# Mutating a Nanobody Against a Bacterial DUF3253 Protein

The target was a bacterial DUF3253 domain-containing protein: MSNPRDAILTLLAQRDPGKSICPSEAAKALAPDNWQPEMHRVREAGRALSDEGLIEVTRKGKPVDPHTVKGVIRYRLK

The starting binder was a nanobody (VHH): QVQLVESGGGLVQAGGSLRLSCAASGSTSNIYLMGWYRQAPGKQRELVAAIFDSGNIDYADSVKGRFTLSRDNAKNTVYLQMNSLKPEDTAVYYCNVLPRRAYWGQGTQVTVSS

This is the structural model for those sequences.
Amino acid sequence: MSNPRDAILTLLAQRDPGKSICPSEAAKALAPDNWQPEMHRVREAGRALSDEGLIEVTRKGKPVDPHTVKGVIRYRLK
Amino acid sequence: QVQLVESGGGLVQAGGSLRLSCAASGSTSNIYLMGWYRQAPGKQRELVAAIFDSGNIDYADSVKGRFTLSRDNAKNTVYLQMNSLKPEDTAVYYCNVLPRRAYWGQGTQVTVSS
């Protein structure tokens, strides 16, 4: 697994309907031993998938704007 | 609004081959992922192989070099060619397709005898 978009898609396809993933899960799928540097790439892909209408980005269970949000977020299928 | 038709499972001796197929129909525009997951008794469902809208294909480490995923875009069909099968490959194999939500097939049993 080397593409952050593909990592997000794989994890979301496996989740029960309505469940979310943490961006760090995708980062760990990309680089299990050194995942923190991958977080930037994951967030960039998450913003793109949100712009395409596939996912929503949430904070504390509420949809947020992925281009302006700060703090802890999750991804779920829209 | 997506229907999946799986086929190709069965019983085979170790070292043998099987080819799974999954045909998707219905609202199949904008497919982000098509592929196969498997679940053995007492284990979690795991990715076997998937093809993404990027064109990338990903394989589980345990099947690399033995399994080949391919897609016929004209038929919206993915095939999983499984060669050099081992008893550890015994599982129910599920087709999975992600347009706007995940769709799963009913599963097809693959049993590999020693």

Numbering is sequential along each chain, without an antibody scheme. The target site combined hydrophobic L9, A13, L54 and L77 with charged R5 and D6 and polar T10 and Q14.

Each step mutated the parent sequence, meaning the best design so far, and only improvements were carried forward. All structures and binding effects described here were computed, not measured.

## Step 1: L33E

With L33E in CDR1, predicted affinity fell sharply. Leucine had rested against target L9, whereas the mutant could not be placed reliably on the target. Burying a charge beside that hydrophobic residue was probably costly.

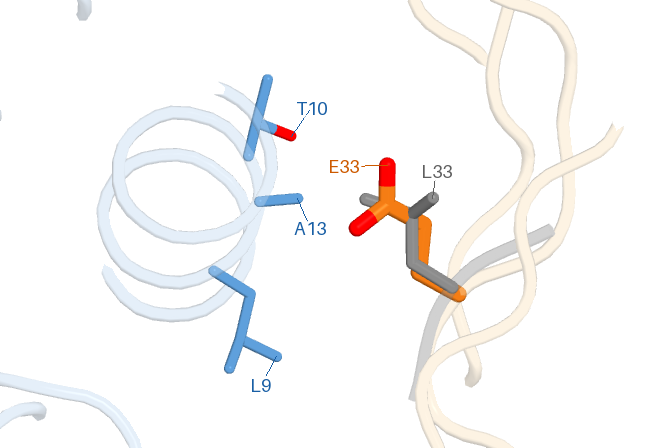
L33E near target L9, T10 and A13, with the old side chain gray, the new one orange and target residues blue. Only one of the repeated predictions is pictured each time, with dashes for its possible hydrogen bonds; the text counts only contacts that most of the models share.

## Step 2: N96M and L98Y

Pairing N96M with L98Y in CDR3 made predicted affinity fall steeply. Binder N96 had grazed target A13, and L98 had met target L77. No convincing complex remained. The larger side chains may have crowded this surface, though neither was tested alone.

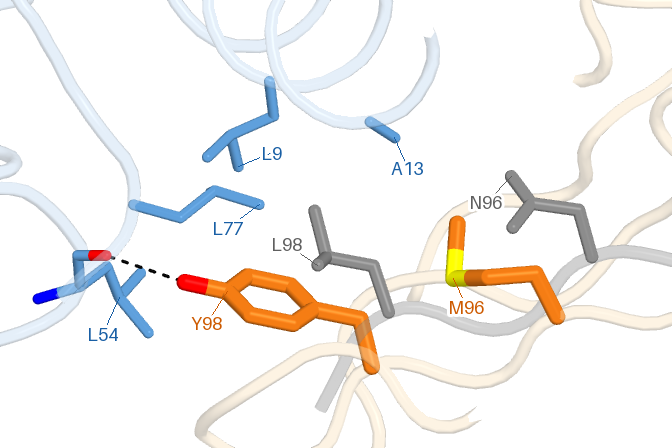
N96M and L98Y with target L9, A13, L54 and L77.

## Step 3: Y32F

Y32F in CDR1 produced a large fall in predicted affinity. Tyrosine had nestled against target R5, L9, L49 and L54; with phenylalanine, the binding mode was uncertain. Only a hydroxyl was removed, and the starting contacts did not explain its importance.

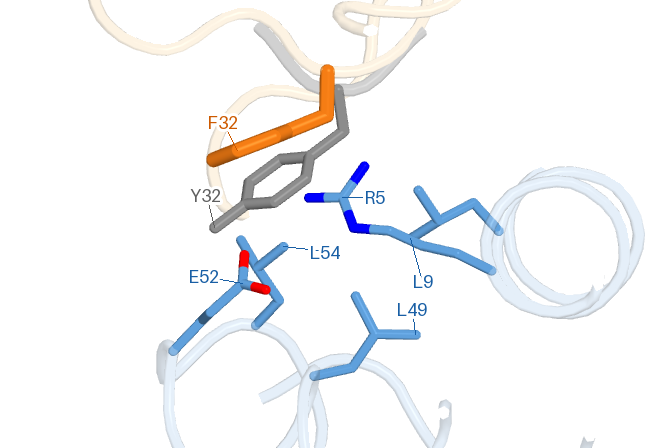
Y32F with target R5, L9, L49, E52 and L54.

## Step 4: D58Y

After D58Y in CDR2, predicted affinity rose, and the mutation was kept. Aspartate had touched target M1, while tyrosine found no consistent partner. Elsewhere, binder L47, L98 and P99 gained contacts with target Q14, A13 and L54, respectively, and binder Y37 lost target T10 and Q14. The benefit may therefore have been indirect.

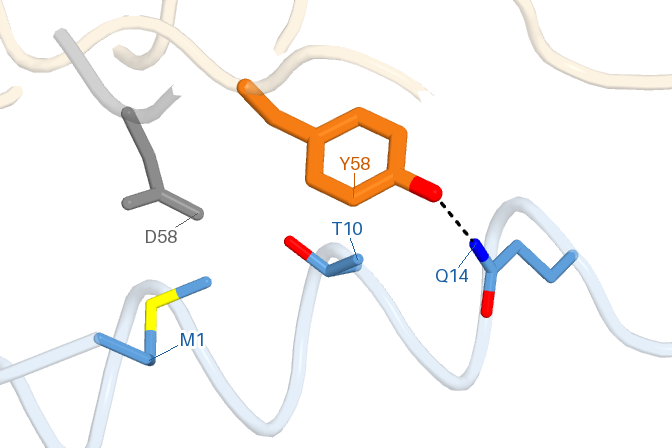
D58Y with target M1, T10 and Q14.

## Step 5: D53V

D53V in CDR2 caused predicted affinity to fall. Aspartate had formed a salt bridge with target R5, despite lying near the like-charged target D6; valine made no lasting contact. Binder Y32 also lost target R5, L49 and a hydrogen bond to target E52. New hydrogen bonds from binder R101 to the target backbone apparently could not compensate.

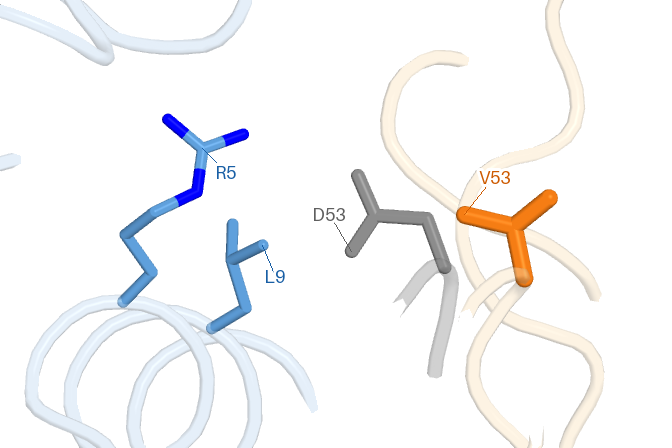
D53V with target R5 and L9.

## Step 6: Y32S

When Y32S was introduced, predicted affinity fell. Tyrosine had reached target R5, L9, L49, E52 and L54, but serine retained only L54, probably because it was too short to span the patch. Binder R100 also lost its hydrogen bond to the backbone of target L12.

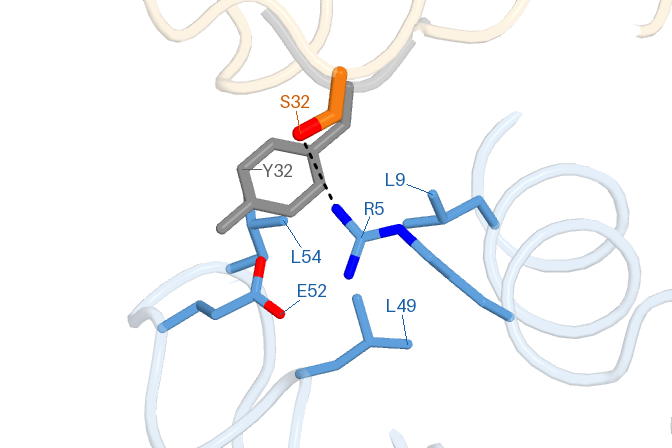
Y32S with target R5, L9, L49, E52 and L54.

## Step 7: D53F

With D53F, predicted affinity fell markedly. The salt bridge to target R5 vanished, phenylalanine found no stable partner, and the nanobody shifted, with its Y32 losing target R5, L49 and E52. Together with the valine result, this suggested that hydrophobic bulk could not replace the charge pair.

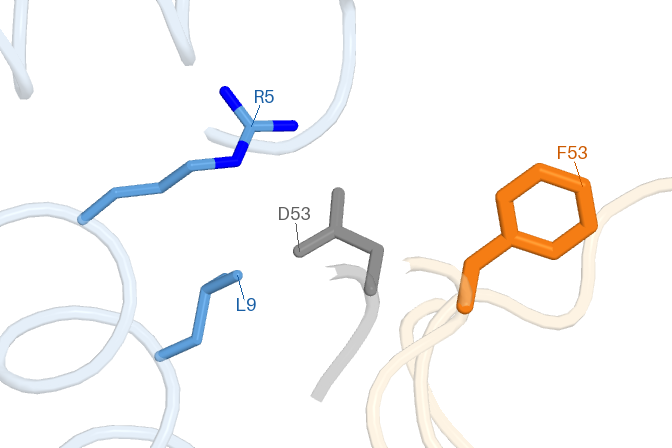
D53F with target R5 and L9.

## Step 8: F52Y and A102S

F52Y in CDR2 came with A102S in CDR3, and predicted affinity rose. Both entered the parent sequence. Tyrosine preserved the ring's packing against target D6 and L9 while adding contact and a hydrogen bond with target T10. Binder position 102 had no persistent contact before or after. The hydrogen bond was a plausible cause, but the two effects were not separated.

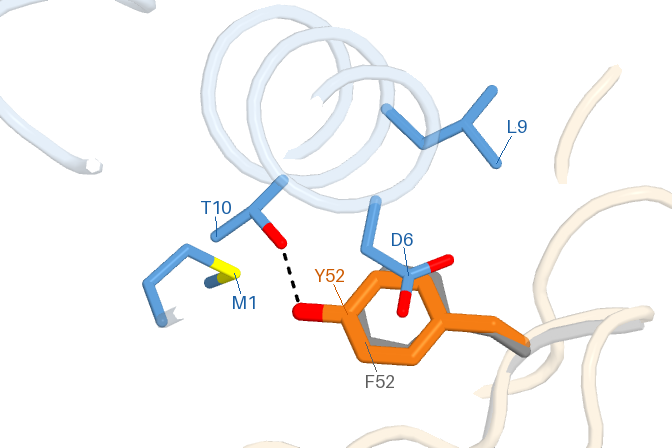
F52Y with target M1, D6, L9 and T10.

## Step 9: N56W

N56W in CDR2 brought a steep fall in predicted affinity. Asparagine had hydrogen-bonded to target D6, and the mutant had no dependable bound arrangement. The large indole probably fitted poorly into this polar spot.

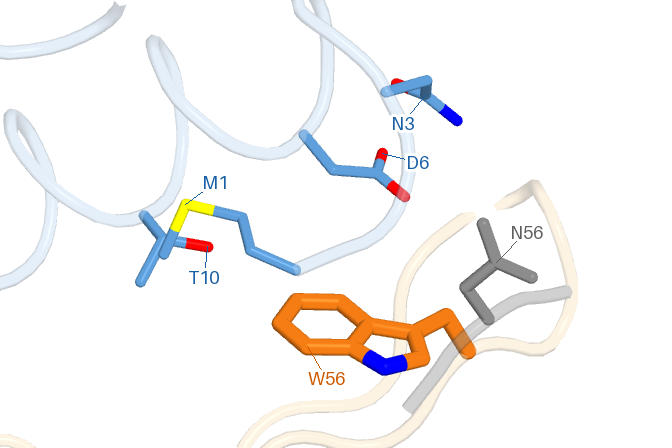
N56W with target M1, N3, D6 and T10.

## Step 10: S54Y and R100Y

When S54Y in CDR2 accompanied R100Y in CDR3, predicted affinity fell greatly. Binder position 54 traded a hydrogen bond to target D6 for packing against target R5. Position 100 lost its hydrogen bonds to the backbone of target L12, A13 and R15. The nanobody moved, and its Y32 lost contacts too. Either ring may have disrupted the polar anchoring.

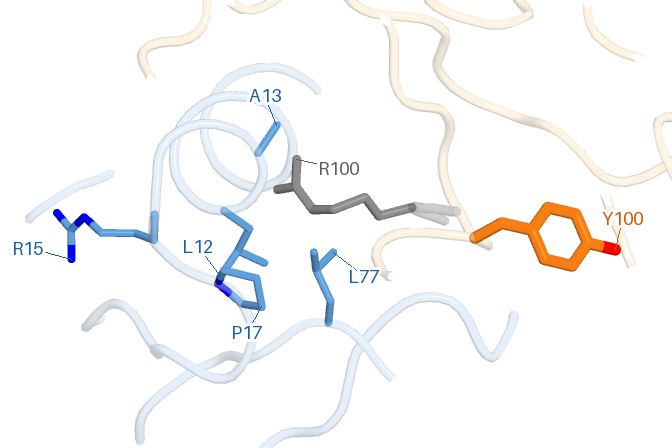
R100Y with target L12, A13, R15, P17 and L77.

## Step 11: P99K

P99K in CDR3 gave a rise in predicted affinity and was retained. Proline had packed against target L54, which lysine only brushed. However, binder Y37 gained a hydrogen bond to target Q14, and binder S102 settled against target A13, bonding to its backbone. Binder Y32 gave up target R5, L49 and E52. Removing proline's backbone constraint may have let the loop adjust.

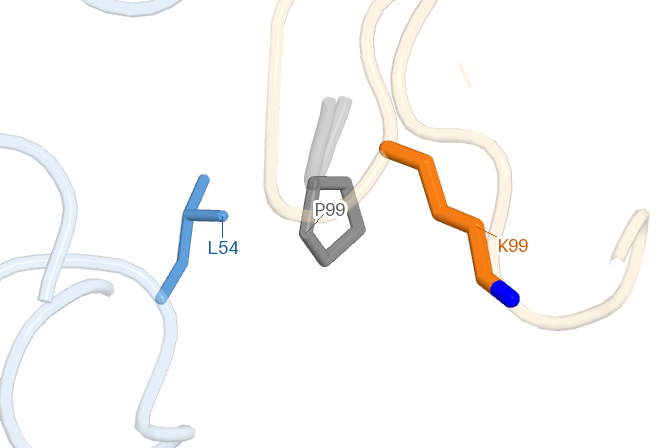
P99K with target L54.

## Step 12: Y32L

Y32L left predicted affinity essentially unchanged, so the parent sequence kept tyrosine. By now tyrosine contacted only target L9 and L54, and leucine reached both. An aliphatic side chain apparently sufficed in this background.

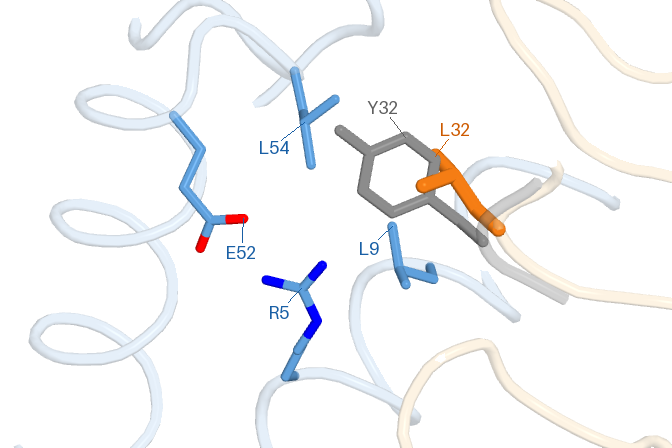
Y32L with target R5, L9, E52 and L54.

## Step 13: L33V

After L33V, predicted affinity held roughly steady, and leucine stayed. The shorter valine kept target L9 but lost target A13. Set beside the glutamate result, this suggested that hydrophobic character mattered more than exact length.

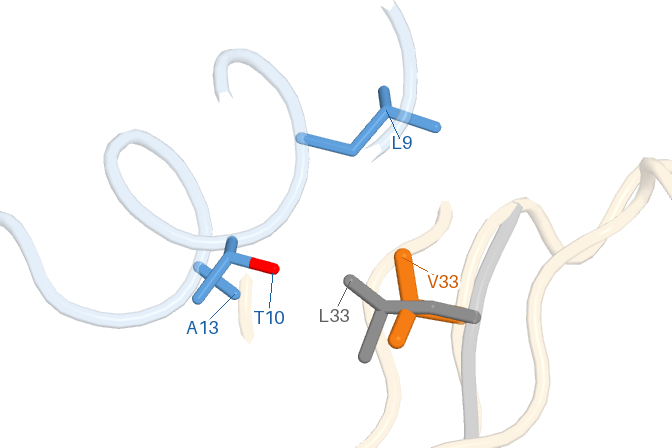
L33V with target L9, T10 and A13.

## Step 14: Y52N

Y52N made predicted affinity fall sharply. Tyrosine had lain against target D6 and L9 and hydrogen-bonded to target T10; the mutant yielded no trustworthy complex. Since phenylalanine had also supported this interface, losing the ring was the likely problem.

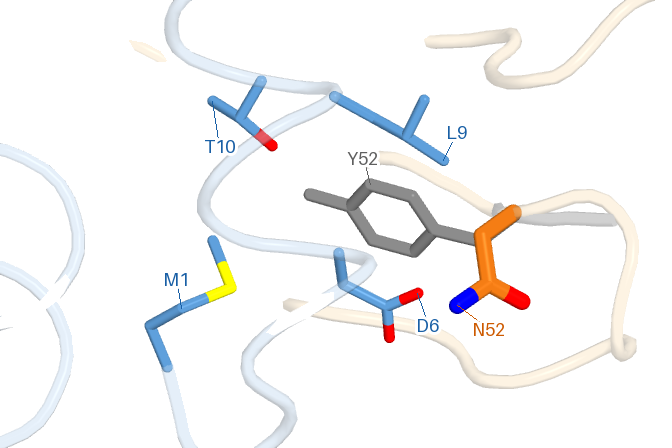
Y52N, laid onto the parent's pose, with target M1, D6, L9 and T10.

## Step 15: R101K

With R101K in CDR3, predicted affinity scarcely moved, and arginine remained. Both side chains merely skimmed target L77, consistent with a peripheral position tolerating a swap that preserved charge.

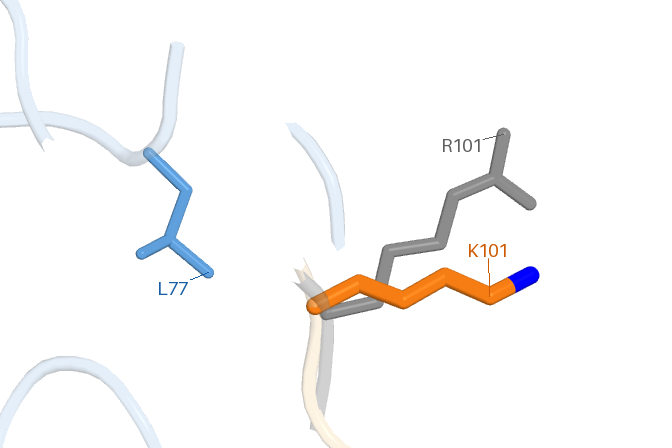
R101K with target L77.

## Step 16: N56D and Y58N

Combining N56D and Y58N left predicted affinity about level, and neither was adopted. Binder position 56 switched its hydrogen bond from target D6 to target N3, placing a negative charge against D6. Binder N58 kept the contact that tyrosine now made with target M1 and added a hydrogen bond to D6. Framework contacts also rearranged around target T10 and Q14. Gains and losses may have cancelled.

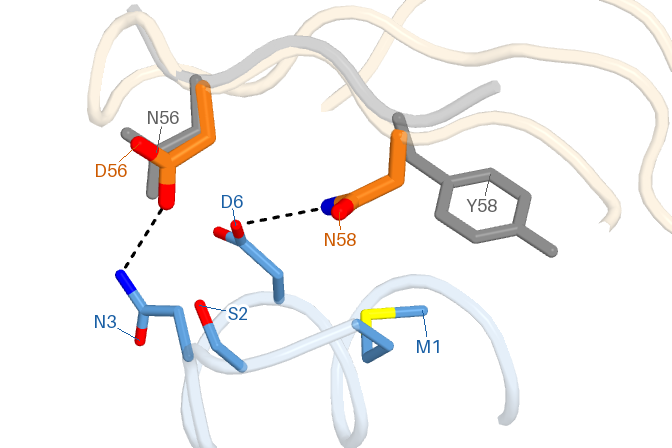
N56D and Y58N with target M1, S2, N3 and D6.

## Step 17: Y32A

Y32A led to a large fall in predicted affinity. Alanine kept target L9 but lost target L54, and binder L33 lost target A13. A methyl group was probably too small to bridge the target leucines as tyrosine and leucine had.

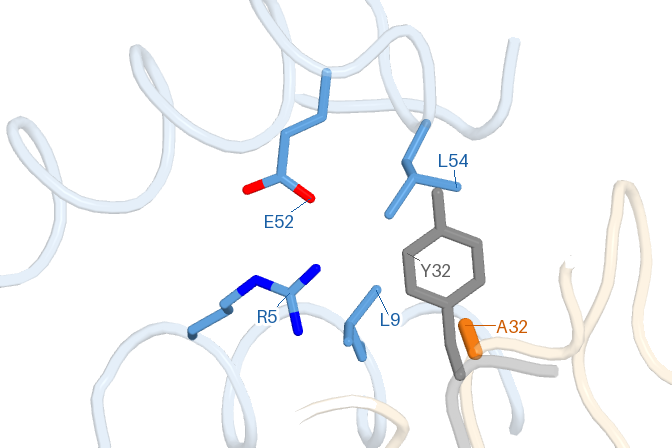
Y32A with target R5, L9, E52 and L54.

## The resulting design

The best design came from step 11 and carried F52Y, D58Y, P99K and A102S, with predicted affinity far above that of the start.

Its sequence was: QVQLVESGGGLVQAGGSLRLSCAASGSTSNIYLMGWYRQAPGKQRELVAAIYDSGNIYYADSVKGRFTLSRDNAKNTVYLQMNSLKPEDTAVYYCNVLKRRSYWGQGTQVTVSS

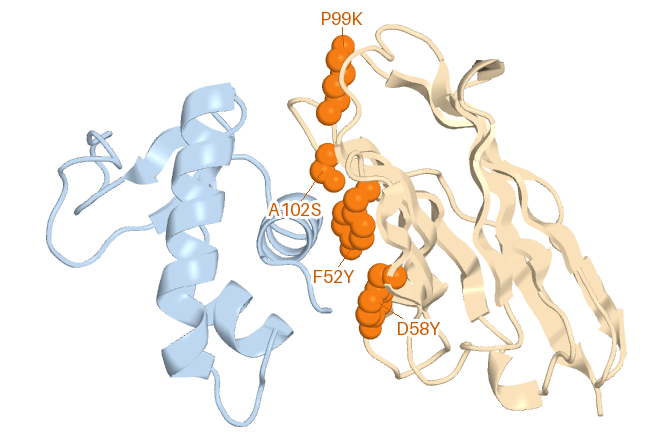
The final complex, with the target pale blue, the binder pale orange and side chains that differ from the start as orange spheres.

## What this target wants from a binder

The predictions favored hydrophobic cover over target L9, A13, L54 and L77, supplied by binder positions 32, 33 and 98. Position 32 did best with tyrosine or leucine, although phenylalanine's poor result in the starting background showed that bulk was no guarantee. Leucine or valine suited position 33, and leucine served at 98.

Around this patch, they favored an aromatic ring at binder position 52, where tyrosine also bonded to target T10, aspartate at 53 opposite target R5, and a compact polar residue at 56 near target D6. Binder Y37 and S102 added hydrogen bonds, while Y58 and K99 seemed to help indirectly.

The predictions disfavored glutamate at binder position 33, small residues at 32, asparagine at 52, hydrophobic replacements at 53 and tryptophan at 56, along with the paired mutations N96M with L98Y and S54Y with R100Y.